Interviewer: The target is an FkbM family methyltransferase from Pseudomonadota, possibly a single domain of it: MLDPGELVAPALLKIDVQGHEYEALEGAAGVLAGFEQVVVEVSFVELYEGQKLAGDVTALLHDAGFALAGVFNLRRARSGACLQADFLFERGGGGD

The starting nanobody, numbered sequentially along its chain, is: QVQLQESGGGLVQAGGSLRLSCAASGRTDGLYMSGWFRQAPGKEREFVTAINWNGGPPNYADSVKGRFTISRDNAKNTAYLQMNSLKPEDTAVYYCAGVFRDPDNPRLYELYWGQGTQVTVSS

Folding the sequences together gives this model.
């Protein structure tokens, strides 16, 4: 099943690519099967032109077999509005 | 920790070929996956190809399948994108991406991007 360079389970993929997280995940969707967890920084407002937001990222990872399992490092504007957070996704969630 | 440097971009006529290189430096022993993405002006960054080096065939976007090939030179820590039969719609900044295992935490993998190289295909 695995060969040299194999994942050490449980494998965690960390993605923080400055507003291109959705596109990176979309491109890598076929290879996410090797990871049990994904940590991705998401935005609740558009901080980079054309940036997909937390809902879009969540839907993508849900379709890939992950469910949101944790929310960390919430960043808020002075107004109190939520800006960003780190979302932890775990495999096997499917809406349960 | 890891730096990726693209090279090989430039101006080419439609129907031509280019080979892009993505050289990795720093702590590179844990290379797990490589990929290429591209971004045309005013458009979102889009997937071109990716491969998991520990097994399986490369995955290609439909728009490049049969024309582009991802490969690597194990001795040089360098991934390549061979682009044949280039079209004006292939004009973009091309970014390499790599997923590397953390040398101190073997369960952690991080994604890195290069700085991009411009490819311009004239008609």
């Amino acid at each position: 099943m695995l060969d040299p360079g194999e994942l050490v389970a449980p494998a965690l993929l960390k993605i923080d690519v400055q507003g291109h997280e959705y596109e990176a995940l979309e491109g890598a969707a076929g290879v996410l099967a090797g990871f049990e967890q994904v940590v991705v920084e998401v935005s609740f407002v558009e901080l980079y032109e054309g940036q997909k937001l937390a809902g879009d990222v969540t839907a993508l990872l849900h379709d890939a077999g992950f469910a949101l399992a944790g929310v960390f490092n919430l960043r808020r504007a002075r107004s109190g509005a939520c800006l960003q957070a780190d979302f932890l996704f775990e495999r096997g969630g499917g809406g349960d | 920790q890891v730096q990726l440097q693209e090279s090989g971009g430039g101006l080419v006529q439609a129907g031509g070929s280019l080979r892009l290189s993505c050289a990795a430096s720093g702590r590179t022993d844990g290379l797990y996956m490589s990929g290429w993405f591209r971004q045309a002006p005013g458009k979102e960054r889009e997937f071109v190809t990716a491969i998991n080096w520990n097994g399986g065939p490369p995955n290609y976007a439909d728009s490049v399948k049969g024309r582009f090939t991802i490969s690597r030179d194990n001795a040089k820590n360098t991934a390549y994108l061979q682009m044949n039969s280039l079209k004006p719609e292939d004009t973009a900044v091309y970014y390499c991406a790599g997923v590397f295992r953390d040398p101190d935490n073997p369960r952690l993998y991080e994604l890195y991007w290069g700085q991009g190289t411009q490819v311009t295909v004239s008609s």

Designer: Every structure and outcome here is a computer prediction, not a laboratory measurement.

Interviewer: What happens with Y109F and E110N, both in the binder's CDR3?

Designer: The calculation disfavors the pair, so the start remains the working design. Y109 lies against target L7, A11 and F35 and hydrogen-bonds to the backbone of target V8, while E110 forms a salt bridge with target K14. The mutations remove a hydroxyl and a charge, but the variant has no reliable placement to show which matters.

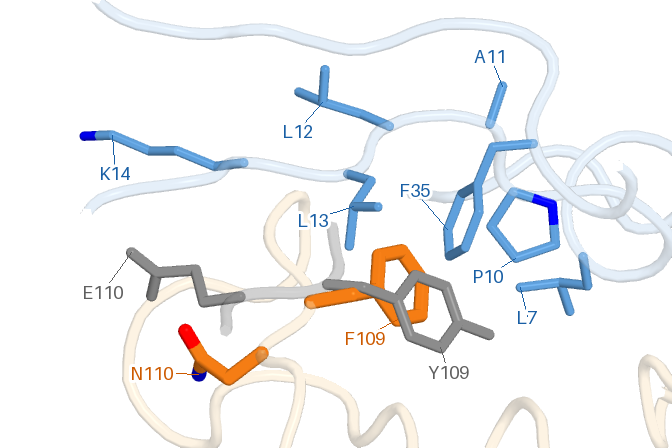
Y109F and E110N near target L7, A11, K14 and F35, with old side chains gray, new ones orange and target residues blue. Here and below, any dashes link polar atoms that lie close in one sampled model; the discussion ignores those that don't recur across predictions.

Interviewer: And E110N with L108M?

Designer: That comes out behind the start. L108 rests on target L12, and methionine offers a more flexible hydrophobic chain there. The acid facing target K14 is removed again, but the docking is too uncertain to assign blame.

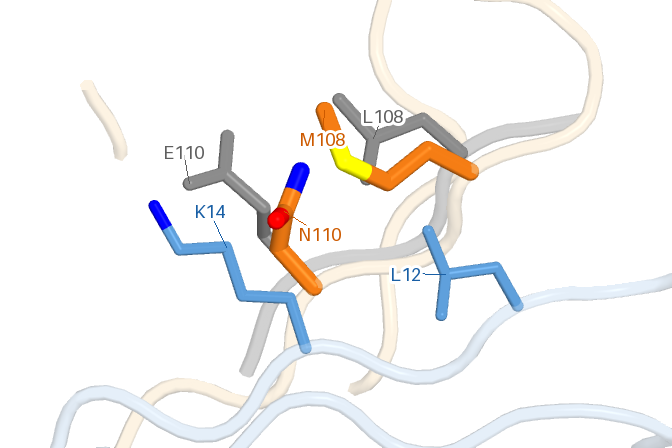
L108M and E110N beside target L12 and K14.

Interviewer: What about L108M with W53Y in CDR2?

Designer: This variant is favored and becomes the working design. M108 keeps the contact with target L12, neither aromatic at 53 touches the target consistently, and E110 loses its salt bridge. The contacts don't explain the gain.

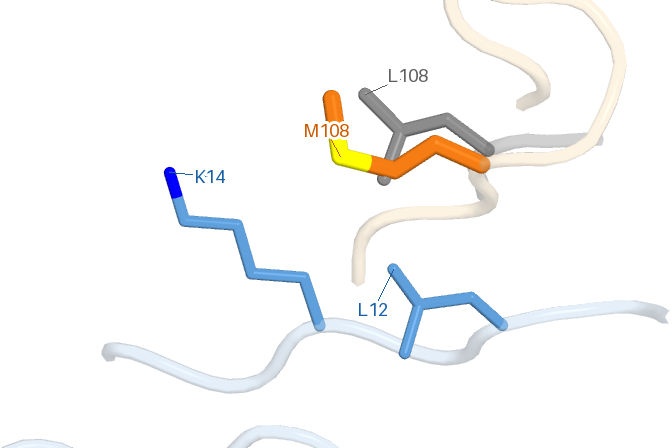
L108M beside target L12 and K14.

Interviewer: How do Y109F and E110N fare on that background?

Designer: They come out far behind and are dropped. In the working design, Y109 still hydrogen-bonds to target V8, and E110 still leans on target K14. The variant finds no dependable position, so its contacts can't be compared.

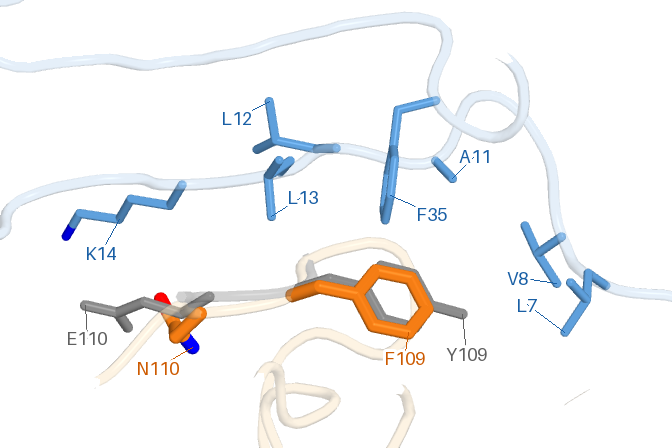
Y109F and E110N near target L7, V8, K14 and F35.

Interviewer: Suppose Y109F comes with P58L in CDR2.

Designer: The calculation disfavors that too. P58 has no lasting contact to lose, and the variant's placement is unresolved. Y109F recurs in these uncertain complexes, so its lost hydroxyl may matter on this background, though it is never removed alone.

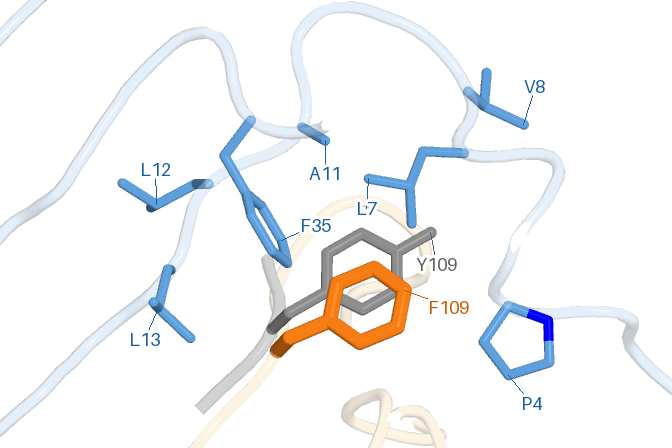
Y109F near target L7, V8, A11 and F35.

Interviewer: What does E110N do alongside L111F?

Designer: The pair comes out far ahead and is carried forward. Like leucine, F111 bonds through its backbone to target K14 and touches target A24, but it also reaches target I15. N110 only grazes target K14. Elsewhere, binder Y32 gains target V31 and F35, and Y109 gains a hydrogen bond to the backbone of target E6. The larger ring plausibly fills the hydrophobic space between strand and helix better, though the two mutations share the credit.

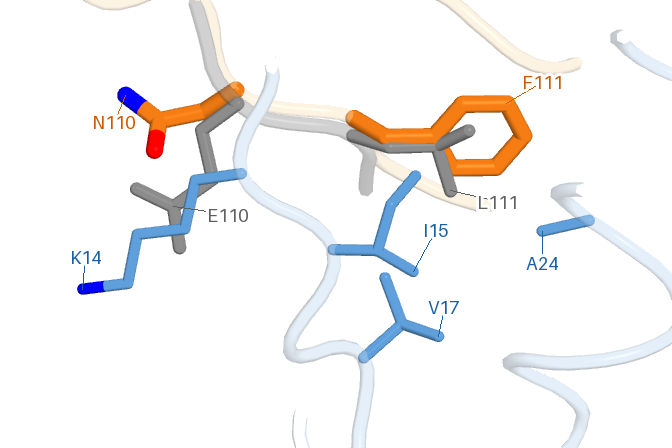
L111F and E110N near target K14, I15, V17 and A24.

Interviewer: What about M108G with F111L?

Designer: It is strongly disfavored, and the working design stands. Glycine removes the side chain lying over target L12 and K14, while leucine gives up the ring that reaches target I15. No trustworthy complex emerges. Lost hydrophobic bulk, or a floppier loop from glycine, could be responsible.

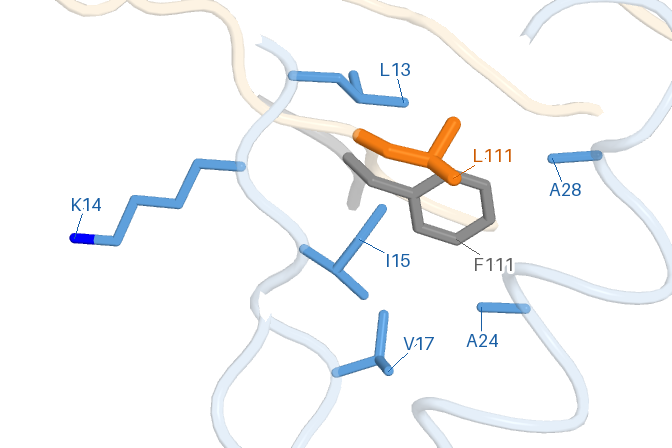
F111L near target K14, I15, V17 and A24.

Interviewer: And Y53W with R107I in CDR3?

Designer: That falls behind in the prediction. W53 picks up target P4. R107 spans target V8 and P10, whereas isoleucine keeps only P10, along with the backbone bond to target L12. The short, branched chain may cover this loop less well than arginine's long one.

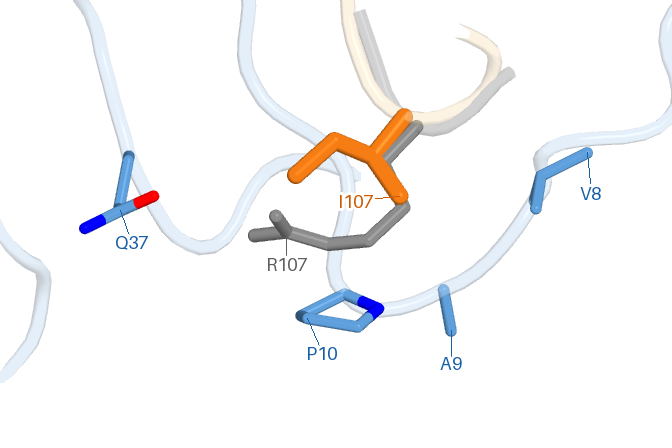
R107I near target V8, A9, P10 and Q37.

Interviewer: How about N52V in CDR2 with N110Q?

Designer: The prediction is about level, so neither is kept. V52 settles against target V31, and the longer Q110 against target K14, where each asparagine only brushes its partner. Added contact does not necessarily make a better design.

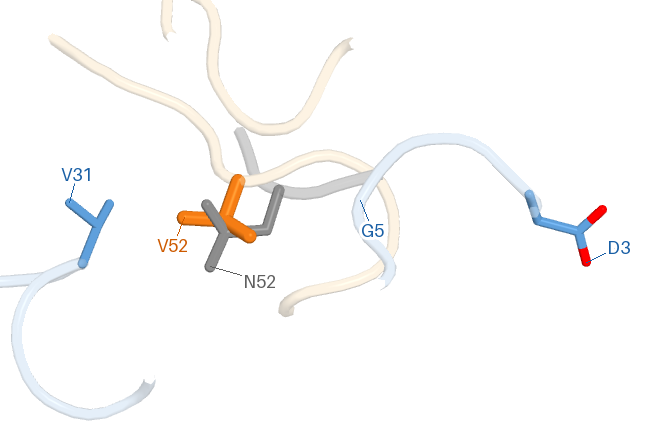
N52V near target D3, G5 and V31.

Interviewer: What comes of G56D in CDR2 with F111V?

Designer: The calculation strongly disfavors it. Position 56 makes no persistent contact either way. V111 loses the backbone bond to target K14 and the contacts with target I15 and A24, merely skimming target L13 and K14. Despite gains elsewhere, binder Y32, V99 and W113 also lose contacts. Valine is probably too small for this site, although the new aspartate may contribute.

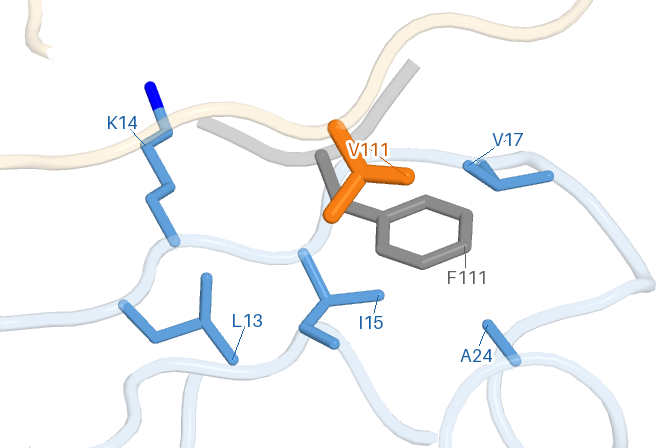
F111V near target L13, K14, I15 and A24.

Interviewer: What do P58L and Y109F do now that N110 and F111 are present?

Designer: They come out ahead and join the working design. F109 gives up hydrogen bonds to target E6 and V8 and the contact with target A11, but retains target L7 and F35 and the backbone bonds to target L12 and K14. L58 has no stable partner, while binder R101 gains bonds to the backbone of target D3 and P4. The same pair is disfavored without N110 and F111, so perhaps those residues steady the loop enough to make the hydroxyl dispensable.

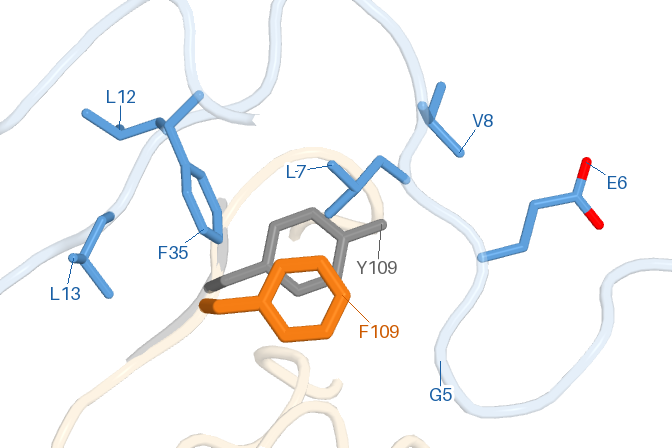
Y109F near target E6, L7, V8 and F35.

Interviewer: And Y53W with R107I in this setting?

Designer: That variant lands far behind. Position 53 trades target G5 for P4. R107 now covers target V8, A9 and P10, but isoleucine holds only V8 and the backbone bond to target L12. Binder R101 and W113 each lose a hydrogen bond too. Reach at 107 again seems useful, though Y53W accompanies both tests.

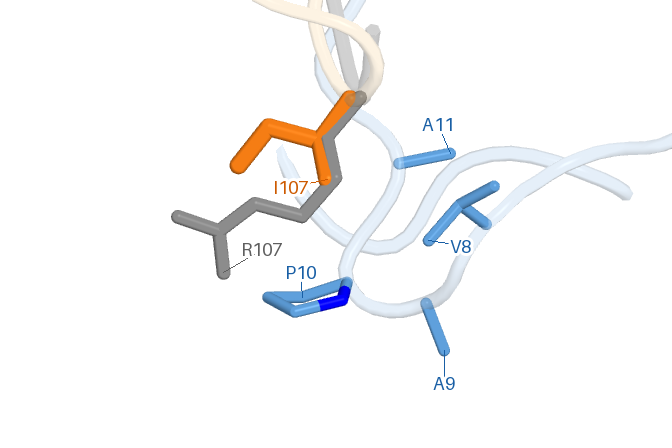
R107I near target V8, A9, P10 and A11.

Interviewer: What about L31V in CDR1 with F100V in CDR3?

Designer: The pair is favored and carried forward. Binder residue 31 hardly meets target P4 before or after, and 100 has no regular contact. Binder L58 gains target G30 and V99 gains target L13, while F37 loses target A24 and R101 its bond to target P4. Smaller side chains may let the loops settle differently, but the contacts give no clear reason.

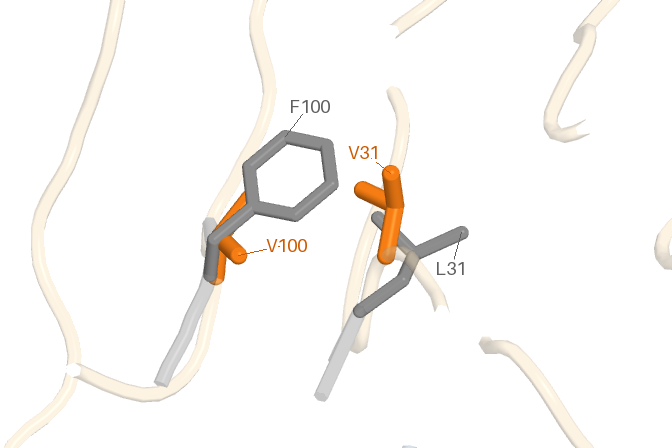
L31V and F100V, with no target residue close enough to be drawn.

Interviewer: How does F109W with Y112N fare?

Designer: It is heavily disfavored, and the nanobody docks differently. W109 leaves target L7 and F35 and the backbone pairing, ending up against target G55, T58, A59 and H62. N112 loses tyrosine's faint contact with target V17. Tryptophan may be too bulky for the original site, though it isn't tested alone.

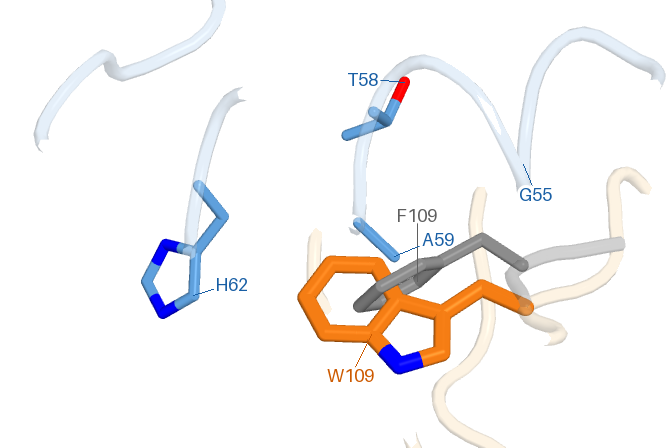
F109W near target G55, T58, A59 and H62, with the old binder laid onto the new pose.

Interviewer: And Y32F in CDR1 with F109L?

Designer: They come out roughly even with the working design, which stays. F32 keeps target G5, L7, V31 and F35. L109 keeps target L7 and F35 and both backbone bonds, though binder L58 loses target G30. Here, hydrophobic contact seems to suffice without a hydroxyl at 32 or a ring at 109.

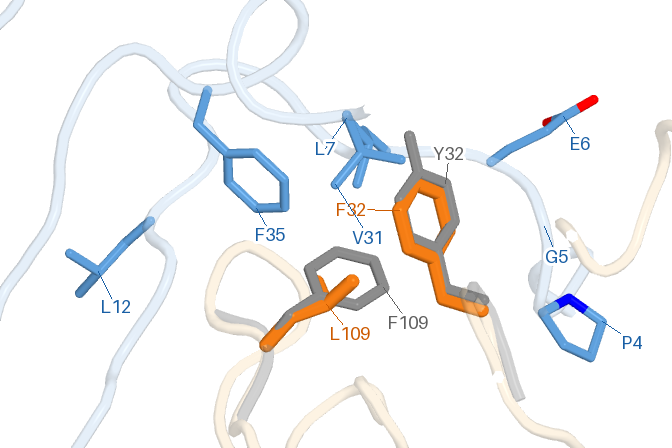
F109L and Y32F near target G5, L7, V31 and F35.

Interviewer: What happens with G30P in CDR1 and F111Y?

Designer: The variant comes out far behind. Binder P30 touches target P4 more fully than glycine does. Y111 retains the ring's current partners, target V17 and A24, and adds target I15 and a hydrogen bond to A24's backbone. Yet binder W113 loses its bond to target G19, and R45 loses target E23. The hydroxyl may shift the fit, or proline may strain CDR1, but the contacts leave the size of the drop unexplained.

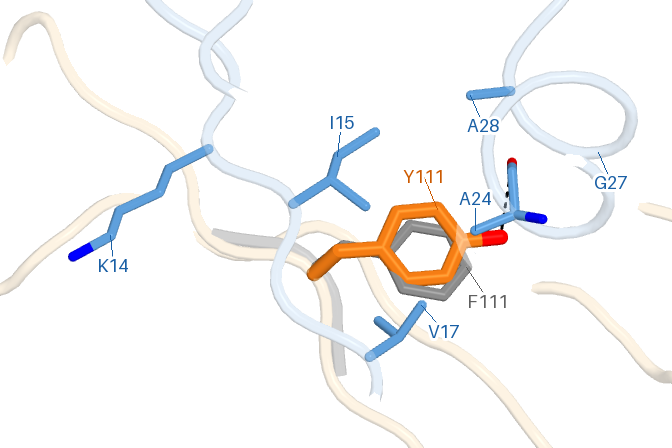
F111Y near target K14, I15, V17 and A24.

Interviewer: What about F109L with F111W?

Designer: The calculation strongly disfavors it. Both phenylalanines bond to the target strand's backbone, with their rings against hydrophobic residues, and the variant cannot be placed with confidence. Since L109 is tolerated alongside F32, suspicion falls on tryptophan crowding the space by target V17 and A24.

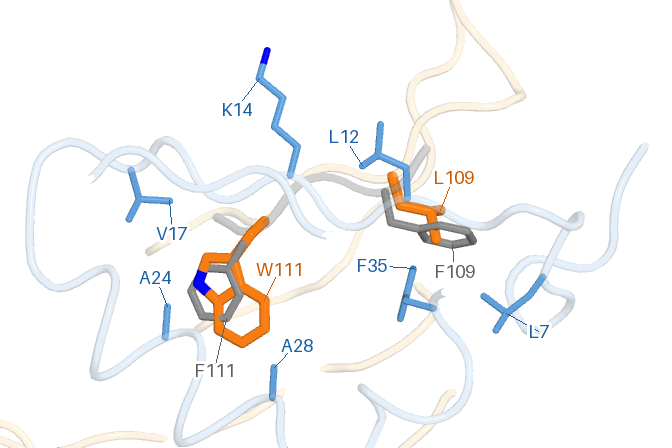
F109L and F111W near target L7, V17, A24 and F35, with the variant laid onto the earlier design's pose.

Interviewer: And M33E in CDR1 with R101K in CDR3?

Designer: That comes out behind and is not kept. M33 touches target A28 and V31, while glutamate keeps only V31 and brings a charge to a hydrophobic patch. K101 still meets target L2 but lacks arginine's hydrogen bonds to the backbone of target D3 and E6, which a guanidinium group is better shaped to span. Either loss could matter.

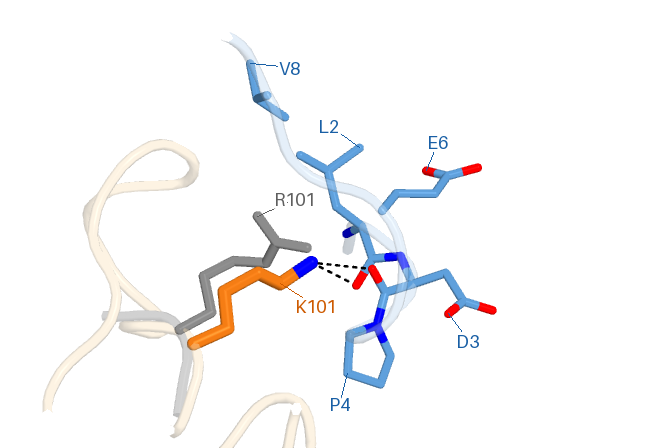
R101K near target L2, D3, P4 and E6.

Interviewer: Which design is best overall?

Designer: The working design carrying L31V, W53Y, P58L, F100V, L108M, Y109F, E110N and L111F. It comes out far ahead of the start, with a confidently predicted interface: QVQLQESGGGLVQAGGSLRLSCAASGRTDGVYMSGWFRQAPGKEREFVTAINYNGGPLNYADSVKGRFTISRDNAKNTAYLQMNSLKPEDTAVYYCAGVVRDPDNPRMFNFYWGQGTQVTVSS

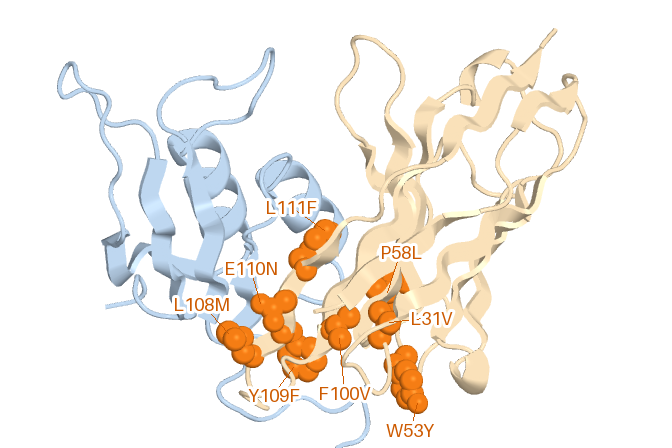
The whole final complex, with the target pale blue, the binder pale orange and side chains that differ from the start as orange spheres.

Interviewer: What does this target want from a binder?

Designer: The predictions favor a CDR3 whose backbone pairs with target L12 and K14 through binder positions 107, 109 and 111. They prefer phenylalanine at 111, against target V17 and A24. With that and N110 in place, 109 takes phenylalanine or leucine against target L7 and F35, and the original salt bridge from 110 is unnecessary. Methionine suits 108, over target L12 and K14. Arginine appears best at 107, along target V8 and P10, and at 101, bonding to the backbone of target D3 and E6.

Around that loop, the favored design has an aromatic at 32 and methionine at 33 by target V31. Framework residues F37, R45, F47 and W113 cover the target from V17 to G27, and binder E44 pairs with target K52.

The predictions argue against smaller, larger or hydroxyl-bearing replacements for F111, tryptophan at 109, glycine at 108, isoleucine at 107 and an acid at 33. Each is seen only with a second mutation, so these warnings are inferences, and a pair disfavored on one background can be favored on another.